Mutations in a nanobody designed against a Proteiniclasticum radical SAM protein

An arginine on a helix stood out at the chosen site on this radical SAM protein from Proteiniclasticum, flanked by a leucine-bearing loop, a hydrophobic patch and several glutamates. All structures and outcomes below were predicted by a structural model and remain unverified by experiment.

Target sequence: MPKYKKIYMEITSACNLSCSFCPEIKRPKSFLSVEEFERRLQEIRPYTDYIYLHVKGEPLLHPALEKLLDLCMENKIQVNLTTNGTLLSKHQEMLLRKPALRQVNFSLHSLDGNEEERDKGSYMRTILDFAKEASQKGRPIVSLRFWNIDPSDLLSLDARKNRALLEMIEEEFHLDHPILEKVQPGRGLKLAEGIYINQDHEF

Starting nanobody sequence: QVQLQESGGGLVQAGGSLRLSCAVSGIIFSKLSMYWYRQAPGKQRELVAIILYTGSIEYADSAKGRFTISRDNTKNTVYLQMDNLKPEDTAVYYCNAQRKFLEYWGQGTQVTVSS

In silico complex, binder last:
């Protein structure tokens, strides 16, 4: 049986951010129960080795996330986790211990209208520390995702905000060139073993 | 302590030229992205020109073709050459520096263009 389909299993519709690019969620906020999650894992196991835990909600809000990751390990399913990263400090040690966690994607553009500038530095430090520890352990893979990395648009407020984040990454990994000179649409840029930067497109 | 010191402002007749300078101390200048802003009385501060740490340059529409931004990393100084000045260019001009999430402002220099 082929096992290469992408399968998304949204574990929550709740989110702790109100991003300008994200539609307002009008349905009730809910969390998928551990029992229903396990039942769905057993149903999808023949079709894939991986799942994605995110559609629109923030998966780090799930109160039983650790148990869900343990169930993934028990069912031999690897997890790709996409998160805004704002709750990472509360979860980072747990996430680094979970063998089922294959990849973590940080959606860094989610902070455009939600955060003060000094908090962005602390936020980025937490994510970069996580990425380096994950690299040293060999798991999970870390992808840093930015929206609209456009070298031809220097004047916008978004470009100024992205430059701050990109400069911090360039320094952290001792890059010999600006990221903007190397980034390609649709391609990841390797920053270190197991650490990548990717350009997100608008959805 | 990071200091940005603007100079070169003054009174000039319409059609004239001025060169603004912003000397930077207390930080590695070559790592800074440098900005010129201006604020006319009763108006909001507006971006005029950018020169990034990468060397990339961009101008606001109001400055294109008349203003030139440049930098001299050996003198830790950014410049704004302003040509063909108009009365509507009258404002306080501010130097601004960015390094990652940090931002620094100069105190400003007055430019007054008389008709």
């Amino acid at each position: 049986m082929p096992k290469y389909k992408k399968i998304y299993m949204e574990i929550t519709s709740a989110c702790n951010l109100s991003c300008s690019f994200c539609p307002e969620i009008k349905r009730p906020k809910s969390f998928l129960s551990v029992e229903e999650f396990e039942r769905r894992l057993q149903e999808i196991r023949p079709y894939t080795d991986y799942i994605y835990l995110h559609v629109k909600g923030e998966p780090l809000l799930h109160p039983a996330l650790e148990k869900l990751l343990d169930l993934c390990m028990e069912n031999k399913i690897q997890v790709n986790l996409t998160t805004n990263g704002t709750l990472l400090s509360k979860h980072q040690e747990m996430l680094l211990r979970k063998p089922a966690l294959r990849q973590v994607n940080f959606s860094l553009h989610s902070l455009d209208g939600n955060e003060e500038e000094r908090d962005k530095g602390s936020y980025m430090r937490t994510i970069l520390d996580f990425a380096k520890e994950a690299s040293q352990k060999g798991r999970p893979i870390v992808s840093l995702r930015f929206w609209n990395i456009d070298p031809s648009d220097l004047l916008s407020l978004d470009a100024r905000k992205n430059r701050a984040l990109l400069e911090m990454i360039e320094e952290e990994f001792h890059l010999d060139h600006p990221i903007l000179e190397k980034v390609q649409p649709g391609r990841g840029l390797k920053l270190a073993e197991g650490i990548y930067i990717n350009q997100d497109h608008e959805f | 302590q990071v200091q940005l010191q603007e100079s070169g402002g003054g009174l000039v007749q319409a059609g004239g030229s001025l060169r603004l300078s912003c000397a930077v101390s207390g930080i590695i200048f070559s790592k800074l992205s440098m900005y010129w802003y201006r604020q006319a009385p009763g108006k909001q501060r507006e971006l005029v020109a950018i020169i990034l740490y990468t060397g990339s340059i961009e101008y606001a529409d109001s400055a294109k073709g008349r203003f030139t931004i440049s930098r001299d990393n050996t003198k830790n100084t950014v410049y704004l050459q302003m040509d063909n000045l108009k009365p509507e260019d009258t404002a306080v001009y501010y130097c601004n520096a960015q390094r990652k999430f940090l931002e620094y402002w100069g105190q400003g220099t007055q430019v007054t263009v008389s008709s």

Numbering is sequential along each chain, not by an antibody scheme. The arginine, target Arg160, was surrounded by binder Tyr35, Tyr37, Asn96, Gln98 and Glu103. Each trial modified the current lead, initially the starting nanobody, and was compared with it. All mutations were in the binder.

Trial 1. S56K replaced a CDR2 serine that grazed target Leu154. Against the target, S56K made for a better predicted binder, which became the current lead. Lys56 packed against Leu154, while binder Leu52 lost that contact. The lysine's long aliphatic stem probably covered the leucine better than serine could.

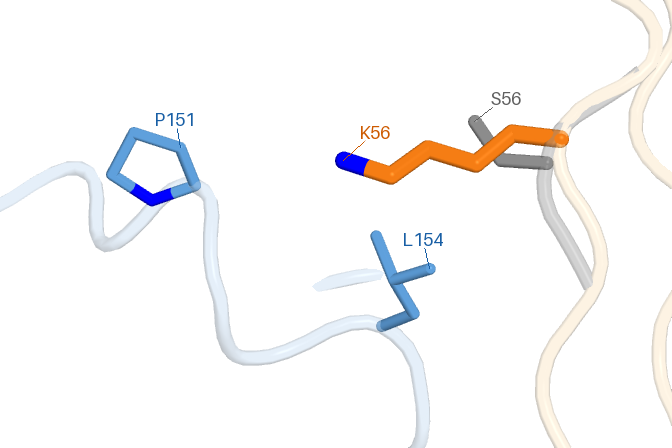
S56K near target Pro151 and Leu154, with the old side chain gray, the new one orange and target residues blue. Here and below, any dashes link polar atoms that lie close in one sampled model; some don't hold up in repeat predictions, and the text doesn't count them.

Trial 2. Y35N replaced a CDR1 tyrosine that lay against target Arg160 and hydrogen-bonded to Arg163. F101Y altered the CDR3 ring that occupied the target's patch of Lys120, Gly121, Met124, Ala164, Leu165 and Met168. Due to this pair, the predicted interaction was severely undermined. No reliable binding arrangement emerged. Asparagine may have been too short to serve both arginines, although neither mutation was tested alone.

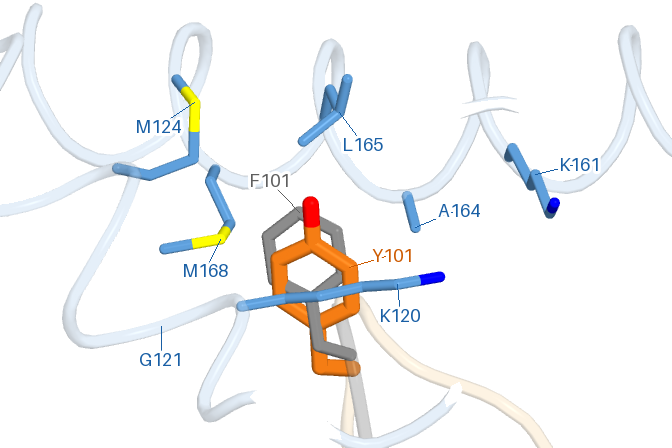
F101Y among target Lys120, Met124, Leu165 and Met168.

Trial 3. K100V and L102N changed CDR3. Lys100 had packed against target Glu167, Met168 and Glu171, with a backbone hydrogen bond to Glu167 and a salt bridge to Glu171; Leu102 had no consistent contact. The pair was expected to weaken the complex greatly. The model could not place the variant with confidence, possibly because valine offered Glu171 no polar partner.

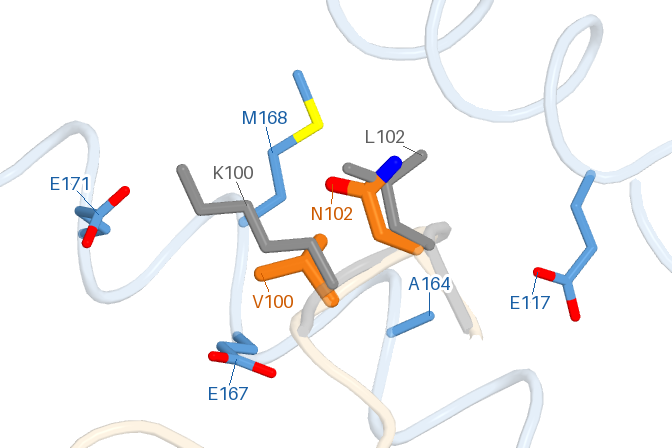
K100V and L102N, overlaid on the earlier design's pose, near target Glu167, Met168 and Glu171.

Trial 4. Y59N replaced a CDR2 tyrosine that brushed target Leu155, and N96G removed a CDR3 side chain hydrogen-bonded to Arg160. The mutations compromised predicted affinity. Asn59 remained peripheral, Gly96 made no stable contact, and binder Gln98 stopped packing on Arg160. Although other contacts also shifted, reduced engagement of this arginine was a plausible cause.

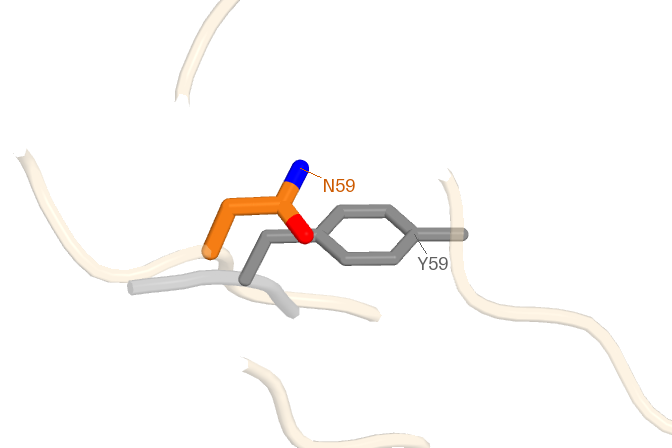
Y59N, with no target residue close enough to be drawn.

Trial 5. I50T replaced the CDR2 isoleucine resting on target Leu154 and Leu155. It made for a much worse predicted binder. Thr50 reached only Leu155, while binder Leu52 regained Leu154. A smaller, polar side chain probably suited this hydrophobic surface poorly.

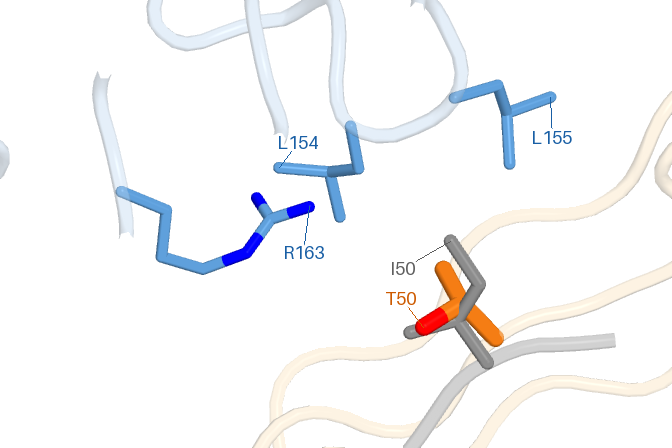
I50T beside target Leu154, Leu155 and Arg163.

Trial 6. Y35T, L52Y, A97F and F101M were combined. On the target, Tyr35 had engaged Arg160 and Arg163, Leu52 had rested on Arg163, Ala97 had skimmed Arg160, and Phe101 had covered the hydrophobic patch. Due to these mutations, the modelled interaction was badly undermined. No dependable pose resulted. Removing two interface rings and adding bulk near the arginines could each have contributed.

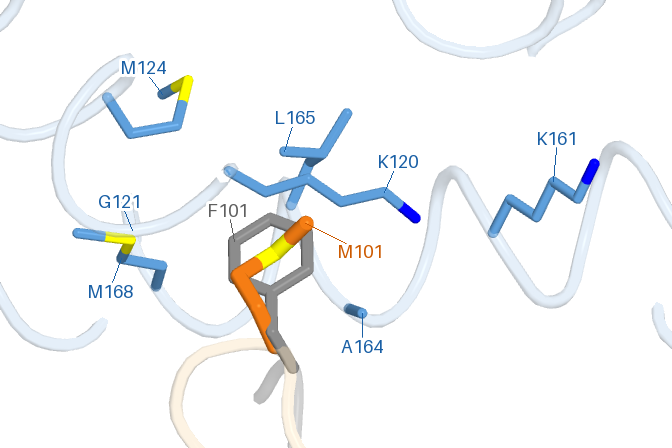
F101M among target Lys120, Met124, Leu165 and Met168.

Trial 7. K100M replaced the lysine paired with target Glu171 by an uncharged chain of similar length. It was expected to weaken the complex substantially. Met100 kept the packing and backbone hydrogen bond but not the salt bridge, and binder Arg99 lost its bridge to Glu167. Packing alone apparently could not replace a polar contact with Glu171.

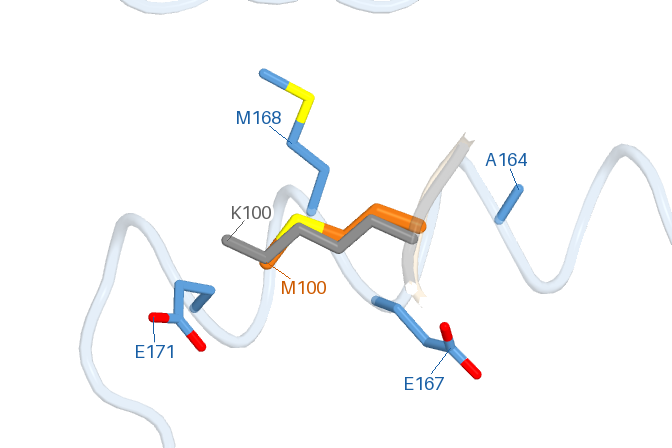
K100M beside target Glu167, Met168 and Glu171.

Trial 8. K56I, N96W, R99Y and K100I were introduced together. Lys56 had touched target Leu154, Asn96 had bonded to Arg160, Arg99 had paired with Glu167 and Glu171, and Lys100 with Glu171. The mutations sharply compromised predicted affinity. The variant's placement was uncertain. Stripping two positive charges from beside the glutamates may have contributed, as may crowding by tryptophan.

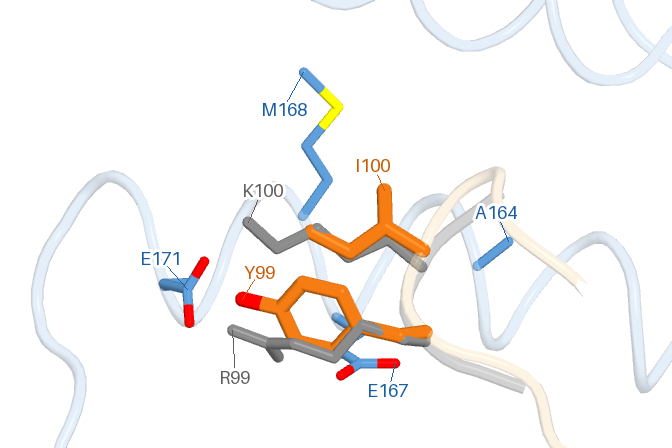
K100I and R99Y, overlaid on the earlier design's pose, near target Glu167, Met168 and Glu171.

Trial 9. Y53N replaced a CDR2 tyrosine that packed on target Glu167 and hydrogen-bonded to Glu170, while K100A truncated the lysine bridging to Glu171. Against the target, the pair made for a worse predicted binder. Asn53 only grazed Glu167. Ala100 kept the backbone bond and packed on Glu167 and Met168, but missed Glu171. Binder Asn96 and Gln98 also lost their hydrogen bonds to Arg160, so the cost was probably spread across several polar contacts.

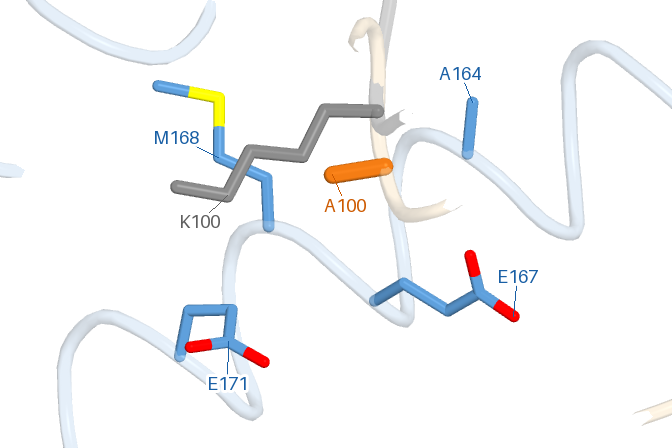
K100A beside target Glu167, Met168 and Glu171.

Trial 10. S33N changed a CDR1 serine without a lasting contact, and E58A shortened a CDR2 glutamate lying on target Leu154 and Leu155. Due to the pair, the predicted interaction was reinforced, and both mutations entered the current lead. Asn33 hydrogen-bonded to target Glu167, and Ala58 still touched both leucines. The new bond, the removal of charge from a hydrophobic surface, or both apparently outweighed losses elsewhere, including the packing of binder Lys56 and the bridge from Arg99 to Glu167.

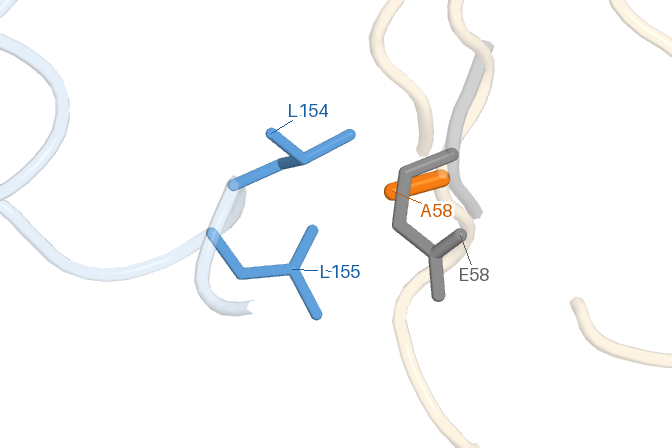
E58A beside target Leu154 and Leu155.

Trial 11. Y59V replaced the tyrosine at the edge of target Leu155. It was expected to leave the complex about as strong as before, and was not retained. Val59 made similarly marginal contact, suggesting that this position contributed little.

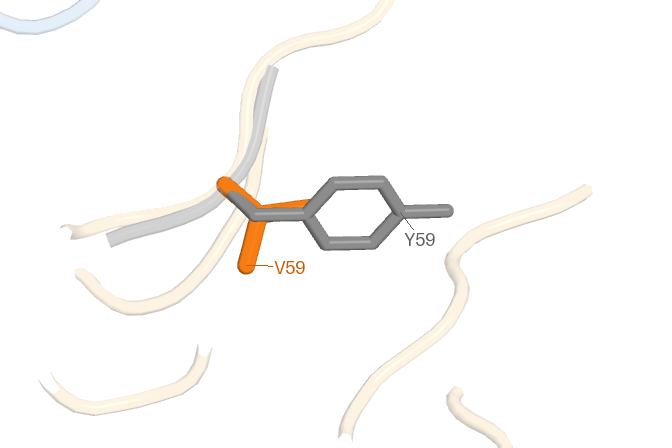
Y59V, with no target residue near enough to appear.

Trial 12. N33S, I50L, T54I and N96H were combined. Asn33 and Asn96 had hydrogen-bonded to target Glu167 and Arg160, respectively, Ile50 had packed on Leu155, and Thr54 in CDR2 had brushed Pro178. The mutations strongly compromised predicted affinity. Leu50 touched both leucines and Ile54 packed on Pro178, but both hydrogen bonds vanished, along with binder Gln98's contacts to Arg160. The added packing seemingly did not offset these polar losses.

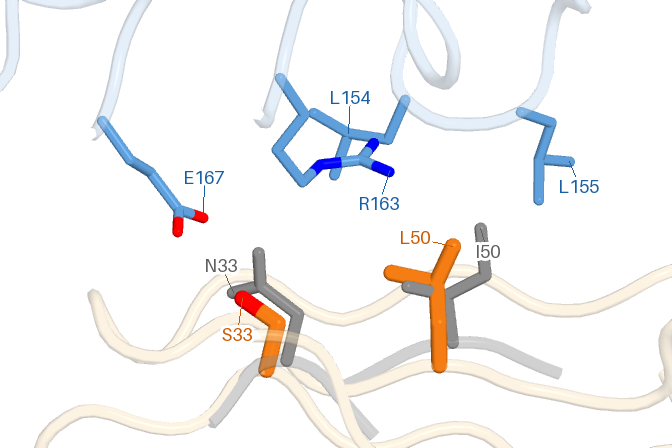
I50L and N33S near target Leu154, Leu155, Arg163 and Glu167.

Trial 13. K100Y put an aromatic ring in place of the lysine that bridged to target Glu171. It made for an essentially unchanged predicted binder and was not retained. Tyr100 lost the backbone bond but kept the packing and hydrogen-bonded to Glu171. Set beside methionine, this suggested that a neutral polar group could substitute for the charge.

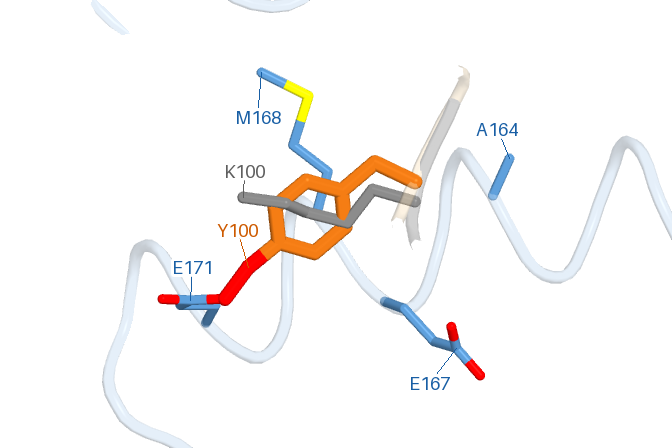
K100Y beside target Glu167, Met168 and Glu171.

Trial 14. I50S shortened the isoleucine packed on target Leu155. Due to I50S, the modelled interaction was heavily undermined. Ser50 scarcely reached either leucine, and binder Tyr35 lost its hydrogen bond to Arg163. As with threonine, lost hydrophobic bulk was the likely cause.

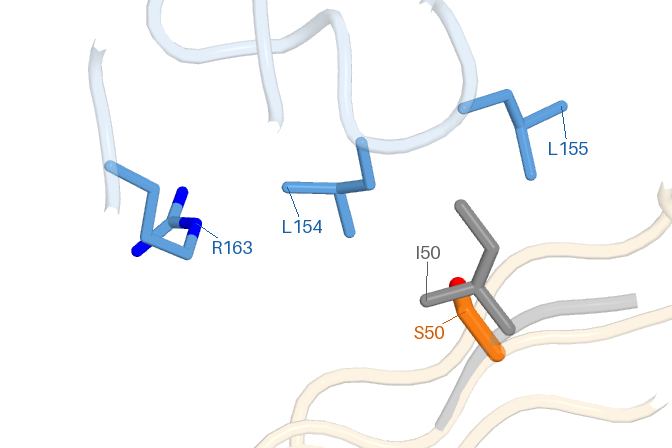
I50S beside target Leu154, Leu155 and Arg163.

Trial 15. K31R, Q98D, K100A and F101Y were combined. Lys31 in CDR1 had no regular contact, Gln98 had packed on target Arg160 and bonded to its backbone, Lys100 had bridged to Glu171, and Phe101 had occupied the hydrophobic patch. The set was expected to strengthen the complex and became the current lead. Arg31 formed a salt bridge with Glu171, perhaps replacing the one Ala100 could not make. Asp98 paired with Arg160, despite lying near the like-charged Glu167, and Tyr101 preserved the ring's packing. The new bridges plausibly helped, but no mutation's contribution was isolated.

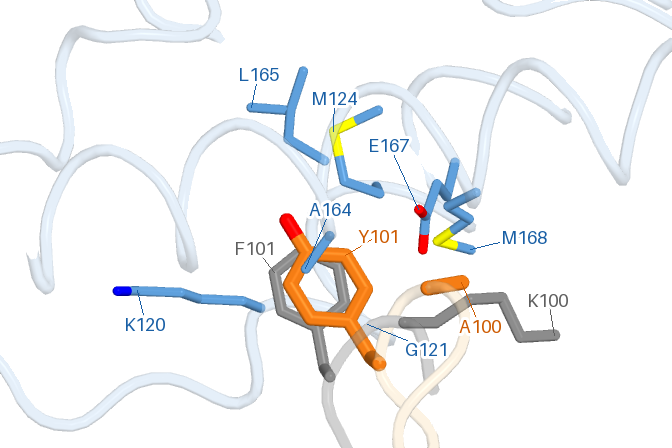
F101Y and K100A near target Met124, Leu165, Glu167 and Met168.

This design, carrying K31R, S33N, S56K, E58A, Q98D, K100A and F101Y, was the best overall. It was predicted to bind far better than the starting nanobody, with moderate confidence in its interface.

Final nanobody sequence: QVQLQESGGGLVQAGGSLRLSCAVSGIIFSRLNMYWYRQAPGKQRELVAIILYTGKIAYADSAKGRFTISRDNTKNTVYLQMDNLKPEDTAVYYCNADRAYLEYWGQGTQVTVSS

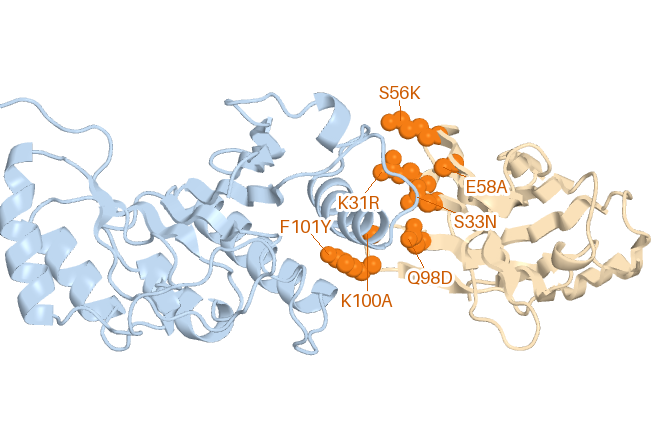
The final complex, with the target pale blue, the binder pale orange and side chains differing from the start as orange spheres.

For this target, the predictions favored surrounding Arg160 with hydrogen-bonding and acidic side chains: binder Tyr35, Tyr37, Asn96, Asp98 and Glu103. The target's Glu167, Glu170 and Glu171 suited basic or hydrogen-bond-donating partners, supplied by Arg31, Asn33 and Arg99. Its Leu154 and Leu155 suited nonpolar residues, especially Ile50, supported by Leu47, Leu52 and Ala58. The patch around target Met124 and Met168 accepted phenylalanine or tyrosine at binder position 101. The predictions disfavored small polar residues at position 50 and a nonpolar residue at 100 without a replacement partner for Glu171. Replacing Tyr35 or Asn96 also appeared unfavorable, although both were changed only alongside other mutations.